Client: The target is the bacterial General stress protein 69: MQYVKLGHSGLEVSPICIGCMGFGDPALGHPRWSLDEEASRSLIRHALEGGINFFDTANLYSNGNSEEIVGRALRDFVNRDSVVIATKLCAPMHNGPNAFGLSRKTIMTEVDHSLRRLGTDYIDLYQIHRRDQTTPWEETLEALHDLVKAGKVRYLGASSMMAWEFAKALHLQRTNGWTRFISMQDNYNLLAREEEREMLPLCADEGVQTVVYSPLARGRLARPWGTTTRRSETEPAGAEQNEATAAAD

The starting minibinder is: GDRSRRSLLQPKIRFQPDDDDDDDDFSKFIIVFSVSSDDDDGDTTFTFEVMFVKDGKRYKFRAVGDVTPFELIQALLDFVKELEKRQEEGR

Predicted complex (target, then binder):
Amino acid sequence: MQYVKLGHSGLEVSPICIGCMGFGDPALGHPRWSLDEEASRSLIRHALEGGINFFDTANLYSNGNSEEIVGRALRDFVNRDSVVIATKLCAPMHNGPNAFGLSRKTIMTEVDHSLRRLGTDYIDLYQIHRRDQTTPWEETLEALHDLVKAGKVRYLGASSMMAWEFAKALHLQRTNGWTRFISMQDNYNLLAREEEREMLPLCADEGVQTVVYSPLARGRLARPWGTTTRRSETEPAGAEQNEATAAAD
Amino acid sequence: GDRSRRSLLQPKIRFQPDDDDDDDDFSKFIIVFSVSSDDDDGDTTFTFEVMFVKDGKRYKFRAVGDVTPFELIQALLDFVKELEKRQEEGR
């Protein structure tokens, strides 16, 4: 496995990152497509054996159960310093005031919840899940910087926003001497849209690594992990099982 | 329905170079894969497409069909290994 630097940084990651959105007790996550802890752990072990060191979760995923599963599995399988744990915040974790967004209060609260669920005293890459337009950028960016200075977070990343919003954030970080973002995670479907095309040149110019997230497309889900579901020979597998009907050109 | 589909569960994942755009200089991507399960015994077809730029050339990774999370991760590892081999051979 050839490892790469994550943007303009010294952090070395596998070029494949495991997205942990599907990890969680079906009762806490999604009953139809969540991988329970046993299945999730076996997947994490396989990824580690393949040389993957980069795992991406979020506080939102399965109401925090994804972070718990990832934290336990990685602690059981490997030394903490051999892996790169990324997580995210912004989405609401409850229905009250200060649940949504990227205010200083929410950032300081949610990082401690994520550290507890992960069972570790630091996060390698802390990512804002999306832009919180209701909070001044300066408040958000300084709070994130303070987390790095406090040693709770090592690196900062962003996700899902307009290129002009991200350019403004990078400018503010540079002019204030704040820790800069080193990665931008974009959904593959959004990268195909014309309005997202400015993000790629911006990231290249600024030395920010684009991290592409692509959920399963059309249809639902692959078979349950570690489980072989069988059918009689008389039932077809499905219309598109072996056909390369990739993107509409 | 139960059947001998385990012998037919080999992933049908194809790697296809995209030569349609000679001046497309995207940065290298790091791919994040979310994997999940389907508790239905039905056929689920998904299309997954990611575009890489390596040494000024544009590549597409496409995966179509029913795969387990293990098969998908293994195919991605094999894909990365193929790209690394092409880089070493000056492709």

Consultant: Every structure and binding outcome here is a computer prediction, not a measurement.

Client: The first variant makes L77I and E84Q in the binder's helix. Leu77 packs against target Gly50 and Ile52, while Glu84 touches target Gln2 and hydrogen-bonds to its backbone. Stronger binder, weaker binder or no change?

Consultant: Stronger, by prediction, so this becomes the baseline. Both new residues keep those contacts, but the binder shifts, bringing its Leu73-side helix face, currently Ile73 and Leu76, onto target Ile52 and Ile16. Better helix seating may explain the gain, though neither mutation can be credited alone.

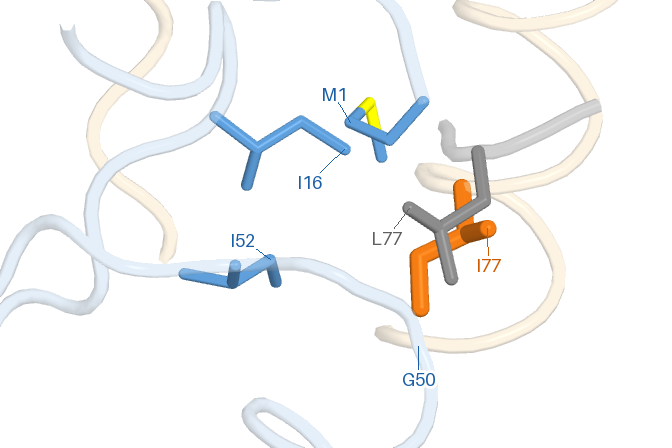
L77I near target Ile16, Gly50 and Ile52, with the old side chain gray, the new one orange and target residues blue. Here and below, any dashes link polar atoms that lie close in one sampled model; the text follows the consensus of the predictions, so the two can differ.

Client: Does S36E with T47S gain binding? Binder loop residue Ser36 grazes target Leu216, and Thr47, in the second strand, grazes target Leu221 and Ala222.

Consultant: No, predicted binding is neutral, and the baseline stays. Glu36 reaches target Trp33, while Ser47 finds no stable partner and binder Ile73 loses some packing. These changes may offset each other.

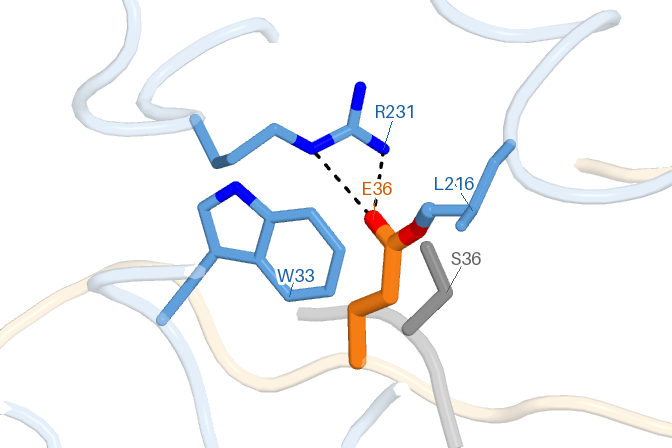
S36E near target Trp33 and Leu216, with the old binder laid onto the new pose.

Client: If we make I31A and D38E, do we lose affinity? Ile31, in the binder's first strand, forms backbone hydrogen bonds with target Pro15 and Cys17. Loop residue Asp38 brushes target Arg218.

Consultant: No, modelled affinity is kept, though neither mutation is adopted. Ala31 makes the same backbone bonds, which probably explains why the smaller side chain is tolerated. Glu38 only skims target Trp33.

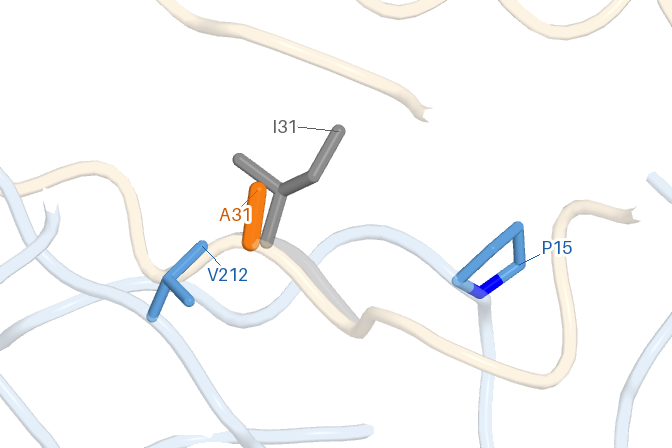
I31A beside target Pro15 and Val212.

Client: Val32, in that same strand, contacts target Cys17, Val212 and Tyr213, pairing its backbone with Val212. True or false: V32K binds less tightly than the baseline.

Consultant: False; computed binding is roughly equal, so the baseline stands. Lys32 keeps the backbone pairing, forms a salt bridge with target Asp56 and hydrogen-bonds to target Gln185. Repulsion from nearby target Lys88 and the cost of shielding a charge from water may cancel that benefit.

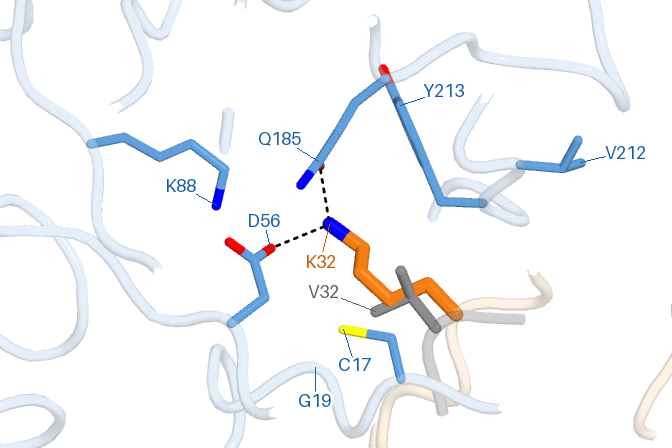
V32K among target Cys17, Asp56, Lys88, Gln185 and Tyr213.

Client: How does I73L affect binding strength? The binder's helical Ile73 rests against target Ile18, His46 and Ile52.

Consultant: Predicted strength increases, and Leu73 joins the baseline. It keeps target Ile18 and His46, and trades Ile52 for Leu43 and Ala47. Leucine branches farther from the backbone, which likely fits this largely hydrophobic patch better, and it also suits a helix.

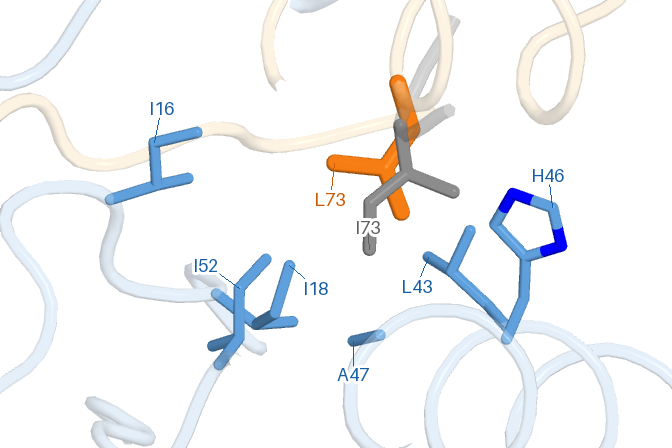
I73L among target Ile18, Leu43, His46, Ala47 and Ile52.

Client: Binder loop residue Lys28 hydrogen-bonds through its backbone to target Gln209, and Val32 now also bonds to target Ser214. K28D with V32K would impair recognition. True?

Consultant: Not true; recognition is expected to improve, and both carry forward. Asp28 keeps the backbone bond, Lys32 again reaches target Asp56 and Gln185, and binder Phe26 settles onto target Glu196, Leu200 and Pro201. V32K alone was neutral on the earlier baseline, so the gain may depend on Asp28, Leu73 or the combination.

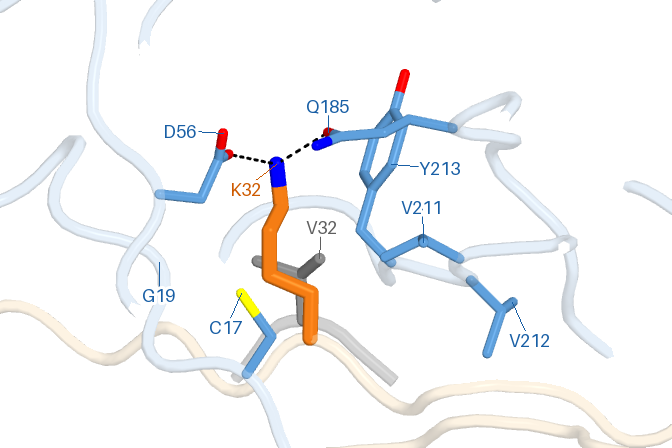
V32K with target Cys17, Asp56, Gln185 and Tyr213.

Client: Next come S36P and E88I. Binder Ser36 now lies against target Trp33, and helical Glu88 touches and hydrogen-bonds to target Gln2. Stronger, weaker or unchanged?

Consultant: Stronger in the prediction, making this the baseline. Pro36 contacts target Ala217, while Ile88 hardly reaches Gln2. Binder Val35 gains target Leu35, and binder Phe46 gains target Arg220 and Leu221. Proline may hold the loop in a useful shape, but its effect is not isolated.

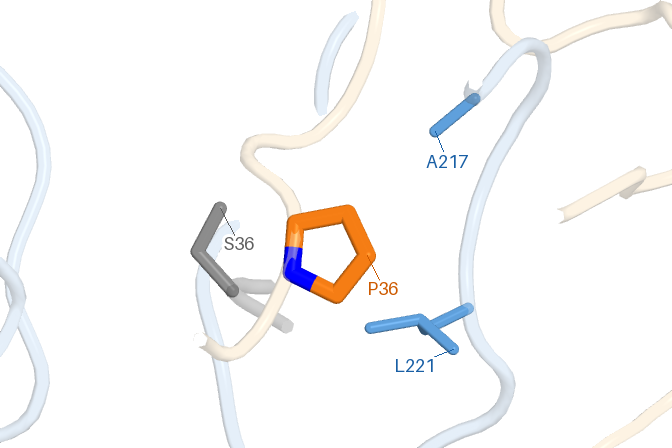
S36P near target Ala217 and Leu221, with the old binder overlaid on the new pose.

Client: Is K32S with D40A a gain-of-binding variant? Binder Lys32 reaches target Asp56 and Gln185, while loop residue Asp40 just brushes target Arg231.

Consultant: No, it is predicted to lose binding, so we keep the baseline. Ser32 retains backbone pairing with target Val212 and contact with Tyr213, but loses Cys17, Gly19, Asp56 and Gln185. Ala40 still brushes Arg231. Serine plausibly offers neither valine's hydrophobic packing nor lysine's reach, although D40A may contribute.

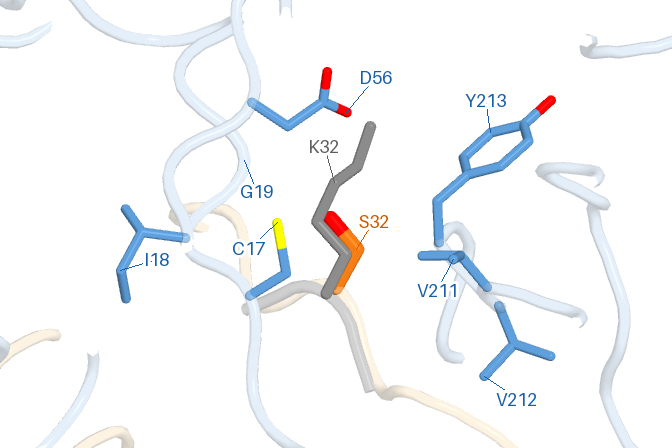
K32S among target Cys17, Gly19, Asp56, Val212 and Tyr213.

Client: Val67, in the loop before the binder's helix, shares a backbone hydrogen bond with target Ala222. Does V67P cost us affinity?

Consultant: Yes, computed affinity falls, and Val67 stays. Pro67 has no lasting target contact, and binder Phe46 leaves target Arg220 and Leu221. Proline lacks an amide hydrogen and restricts the backbone, either of which could break the bond to Ala222.

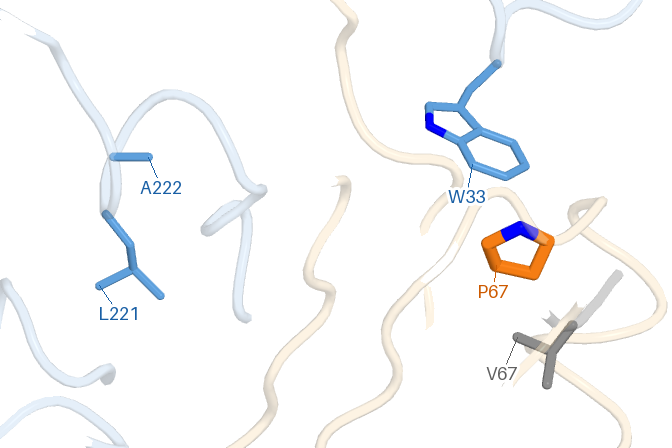
V67P near target Trp33, Leu221 and Ala222.

Client: Binder loop residue Ser37 sits against target Trp33. True or false: S37I binds less tightly than the baseline.

Consultant: True, it is modelled to bind less tightly and is dropped. Ile37 touches both Trp33 and target Leu216, but binder Ser34 and Pro36 lose target Gly19 and Ala217. The bulky, branched side chain probably displaces its loop neighbours.

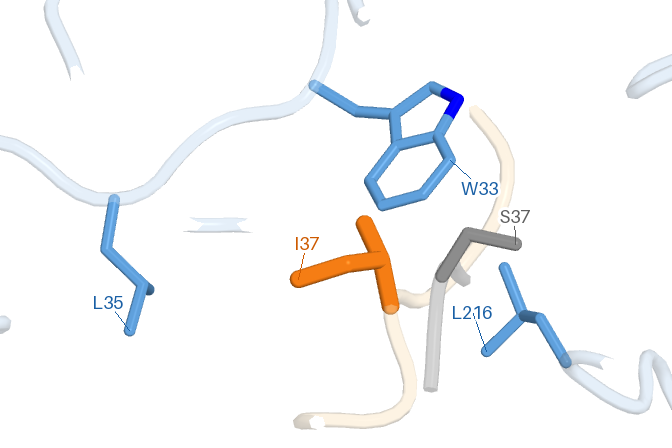
S37I near target Trp33, Leu35 and Leu216.

Client: What do D38E and D40A do to binding strength? Binder Asp38 now contacts target Arg220 and forms a salt bridge with target Arg223, while Asp40 skims target Arg231.

Consultant: Predicted strength decreases, so both aspartates stay. Glu38 loses the bridge and merely grazes target Trp33, Ala40 has no steady partner, and binder Phe46 again loses its packing. D38E was tolerated before this bridge formed, suggesting that side-chain length now matters. However, D40A has appeared in two weaker variants and could share responsibility.

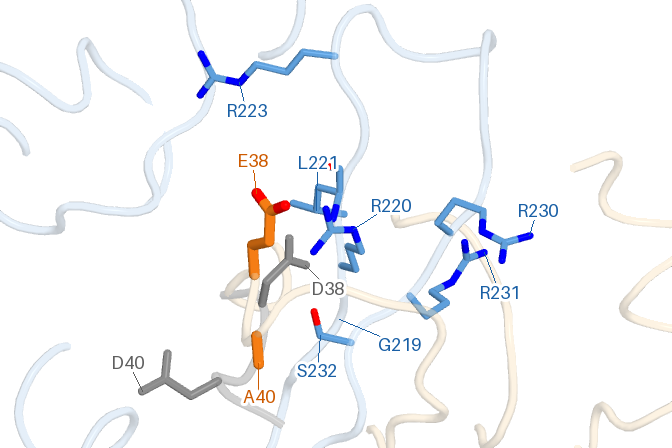
D38E and D40A near target Arg220, Arg223 and Arg231.

Client: Phe33, in the binder's first strand, pairs its backbone with target Cys17 and Gly19, and helical Gln84 hydrogen-bonds to target Gln2. F33Y with Q84Y would impair recognition. True?

Consultant: Not true; predicted recognition stays steady, and the baseline is retained. Tyr33 preserves the backbone bonds. Tyr84 gives up its hydrogen bond but lies across target Gln2, Val4 and Pro15, apparently an even trade.

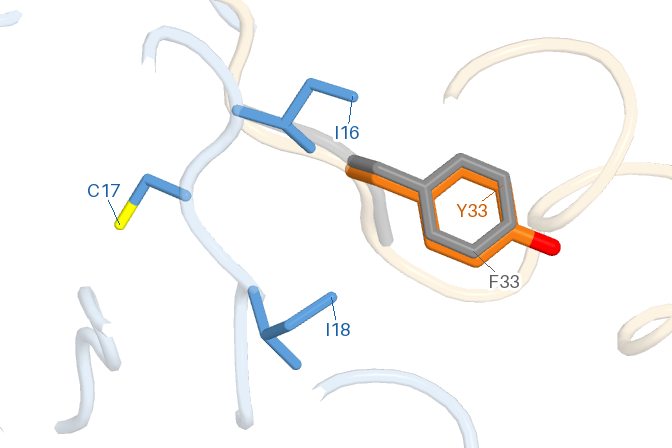
F33Y beside target Ile16, Cys17 and Ile18.

Client: Now F26H and E49F. Binder loop residue Phe26 covers target Glu196, Leu200 and Pro201, and Glu49, in the second strand, pairs its backbone with target Leu216. Stronger, weaker or no change?

Consultant: Weaker, according to the prediction, so neither is kept. His26 scarcely reaches Leu200, and Phe49 contacts target Leu190 but loses the backbone bond. Histidine may be too polar for the Leu200 patch, or phenylalanine may pull the strand out of position.

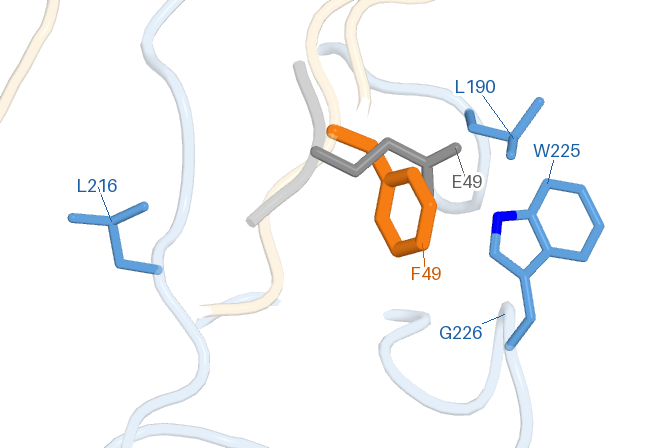
E49F near target Leu190 and Leu216.

Client: Should D38T with I88G count as gaining binding? Binder Asp38 bridges to target Arg223, and helical Ile88 is at the fringe of target Gln2.

Consultant: No, it is expected to lose binding, leaving the baseline as it is. Thr38 only brushes target Leu221, Gly88 makes no stable contact, and binder Phe46 and Glu49 lose their baseline partners. The missing salt bridge is a likely cause, as with Glu38, though glycine could also loosen the helix.

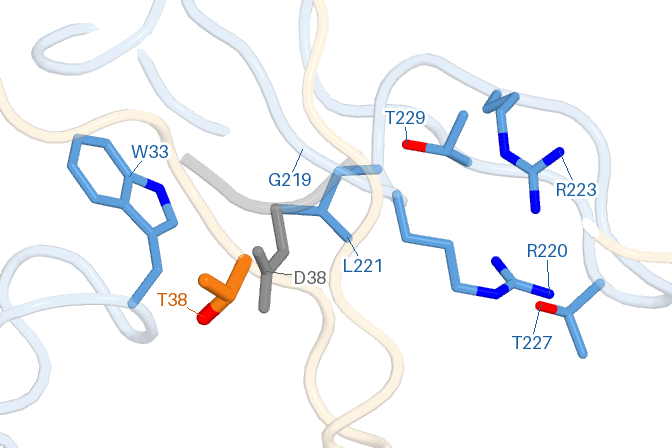
D38T near target Arg220, Leu221 and Arg223.

Client: If we make D28N and F46M in the binder's loops, do we lose affinity? Asp28 bonds through its backbone to target Gln209, and Phe46 rests on target Arg220 and Leu221.

Consultant: Yes, predicted affinity falls, and neither is adopted. Asn28 keeps its bond, but Met46 moves to target Arg218, while binder Val67 and Pro69 lose target Ala222 and Leu221. The flat aromatic ring probably steadies this region better than flexible methionine, though losing Asp28's charge may also matter.

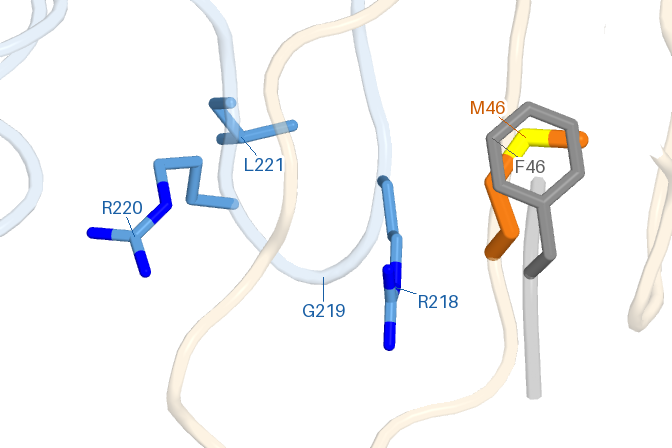
F46M near target Arg218, Arg220 and Leu221.

Client: Which design is best overall, and what does this target want?

Consultant: The best carries K28D, V32K, S36P, I73L, L77I, E84Q and E88I, and is predicted to bind far better than the start: GDRSRRSLLQPKIRFQPDDDDDDDDFSDFIIKFSVPSDDDDGDTTFTFEVMFVKDGKRYKFRAVGDVTPFELLQALIDFVKELQKRQIEGR

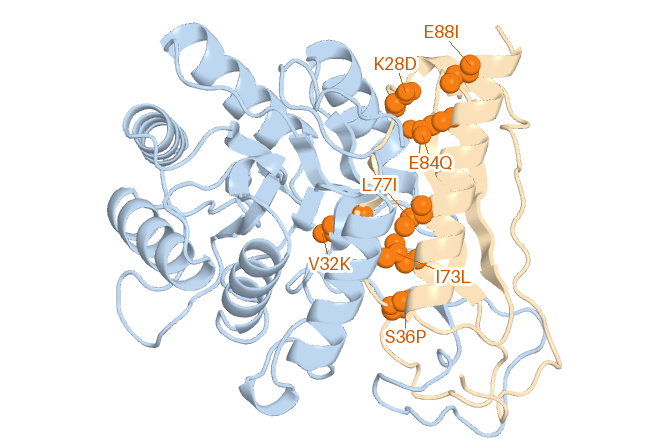
The final complex, with the target pale blue, the binder pale orange and side chains that differ from the start as orange spheres.

The predictions favor a binder strand at positions 30 to 33 that pairs its backbone with target Pro15, Cys17, Gly19, Thr210 and Val212. Side chains at 31 and 33 have some freedom, while lysine at 32 reaches target Asp56 in the best design. They also favor a hydrophobic helix face, with leucine at 73 against target Ile18, Leu43 and Ala47, supported by binder Phe70, Leu76, Ile77 and Val80.

In the binder's loops, the favored set is aromatic Phe26 over target Leu200, Pro36 against target Ala217, small Ser37 beside target Trp33, Asp38 facing target Arg223, and Phe46 on target Arg220 and Leu221. Most of these preferences come from paired mutations, so they are tentative. The predictions argue most directly against isoleucine at binder position 37 and proline at 67, and more broadly against changes that disturb the contacts along the target's loop from Arg220 to Arg223.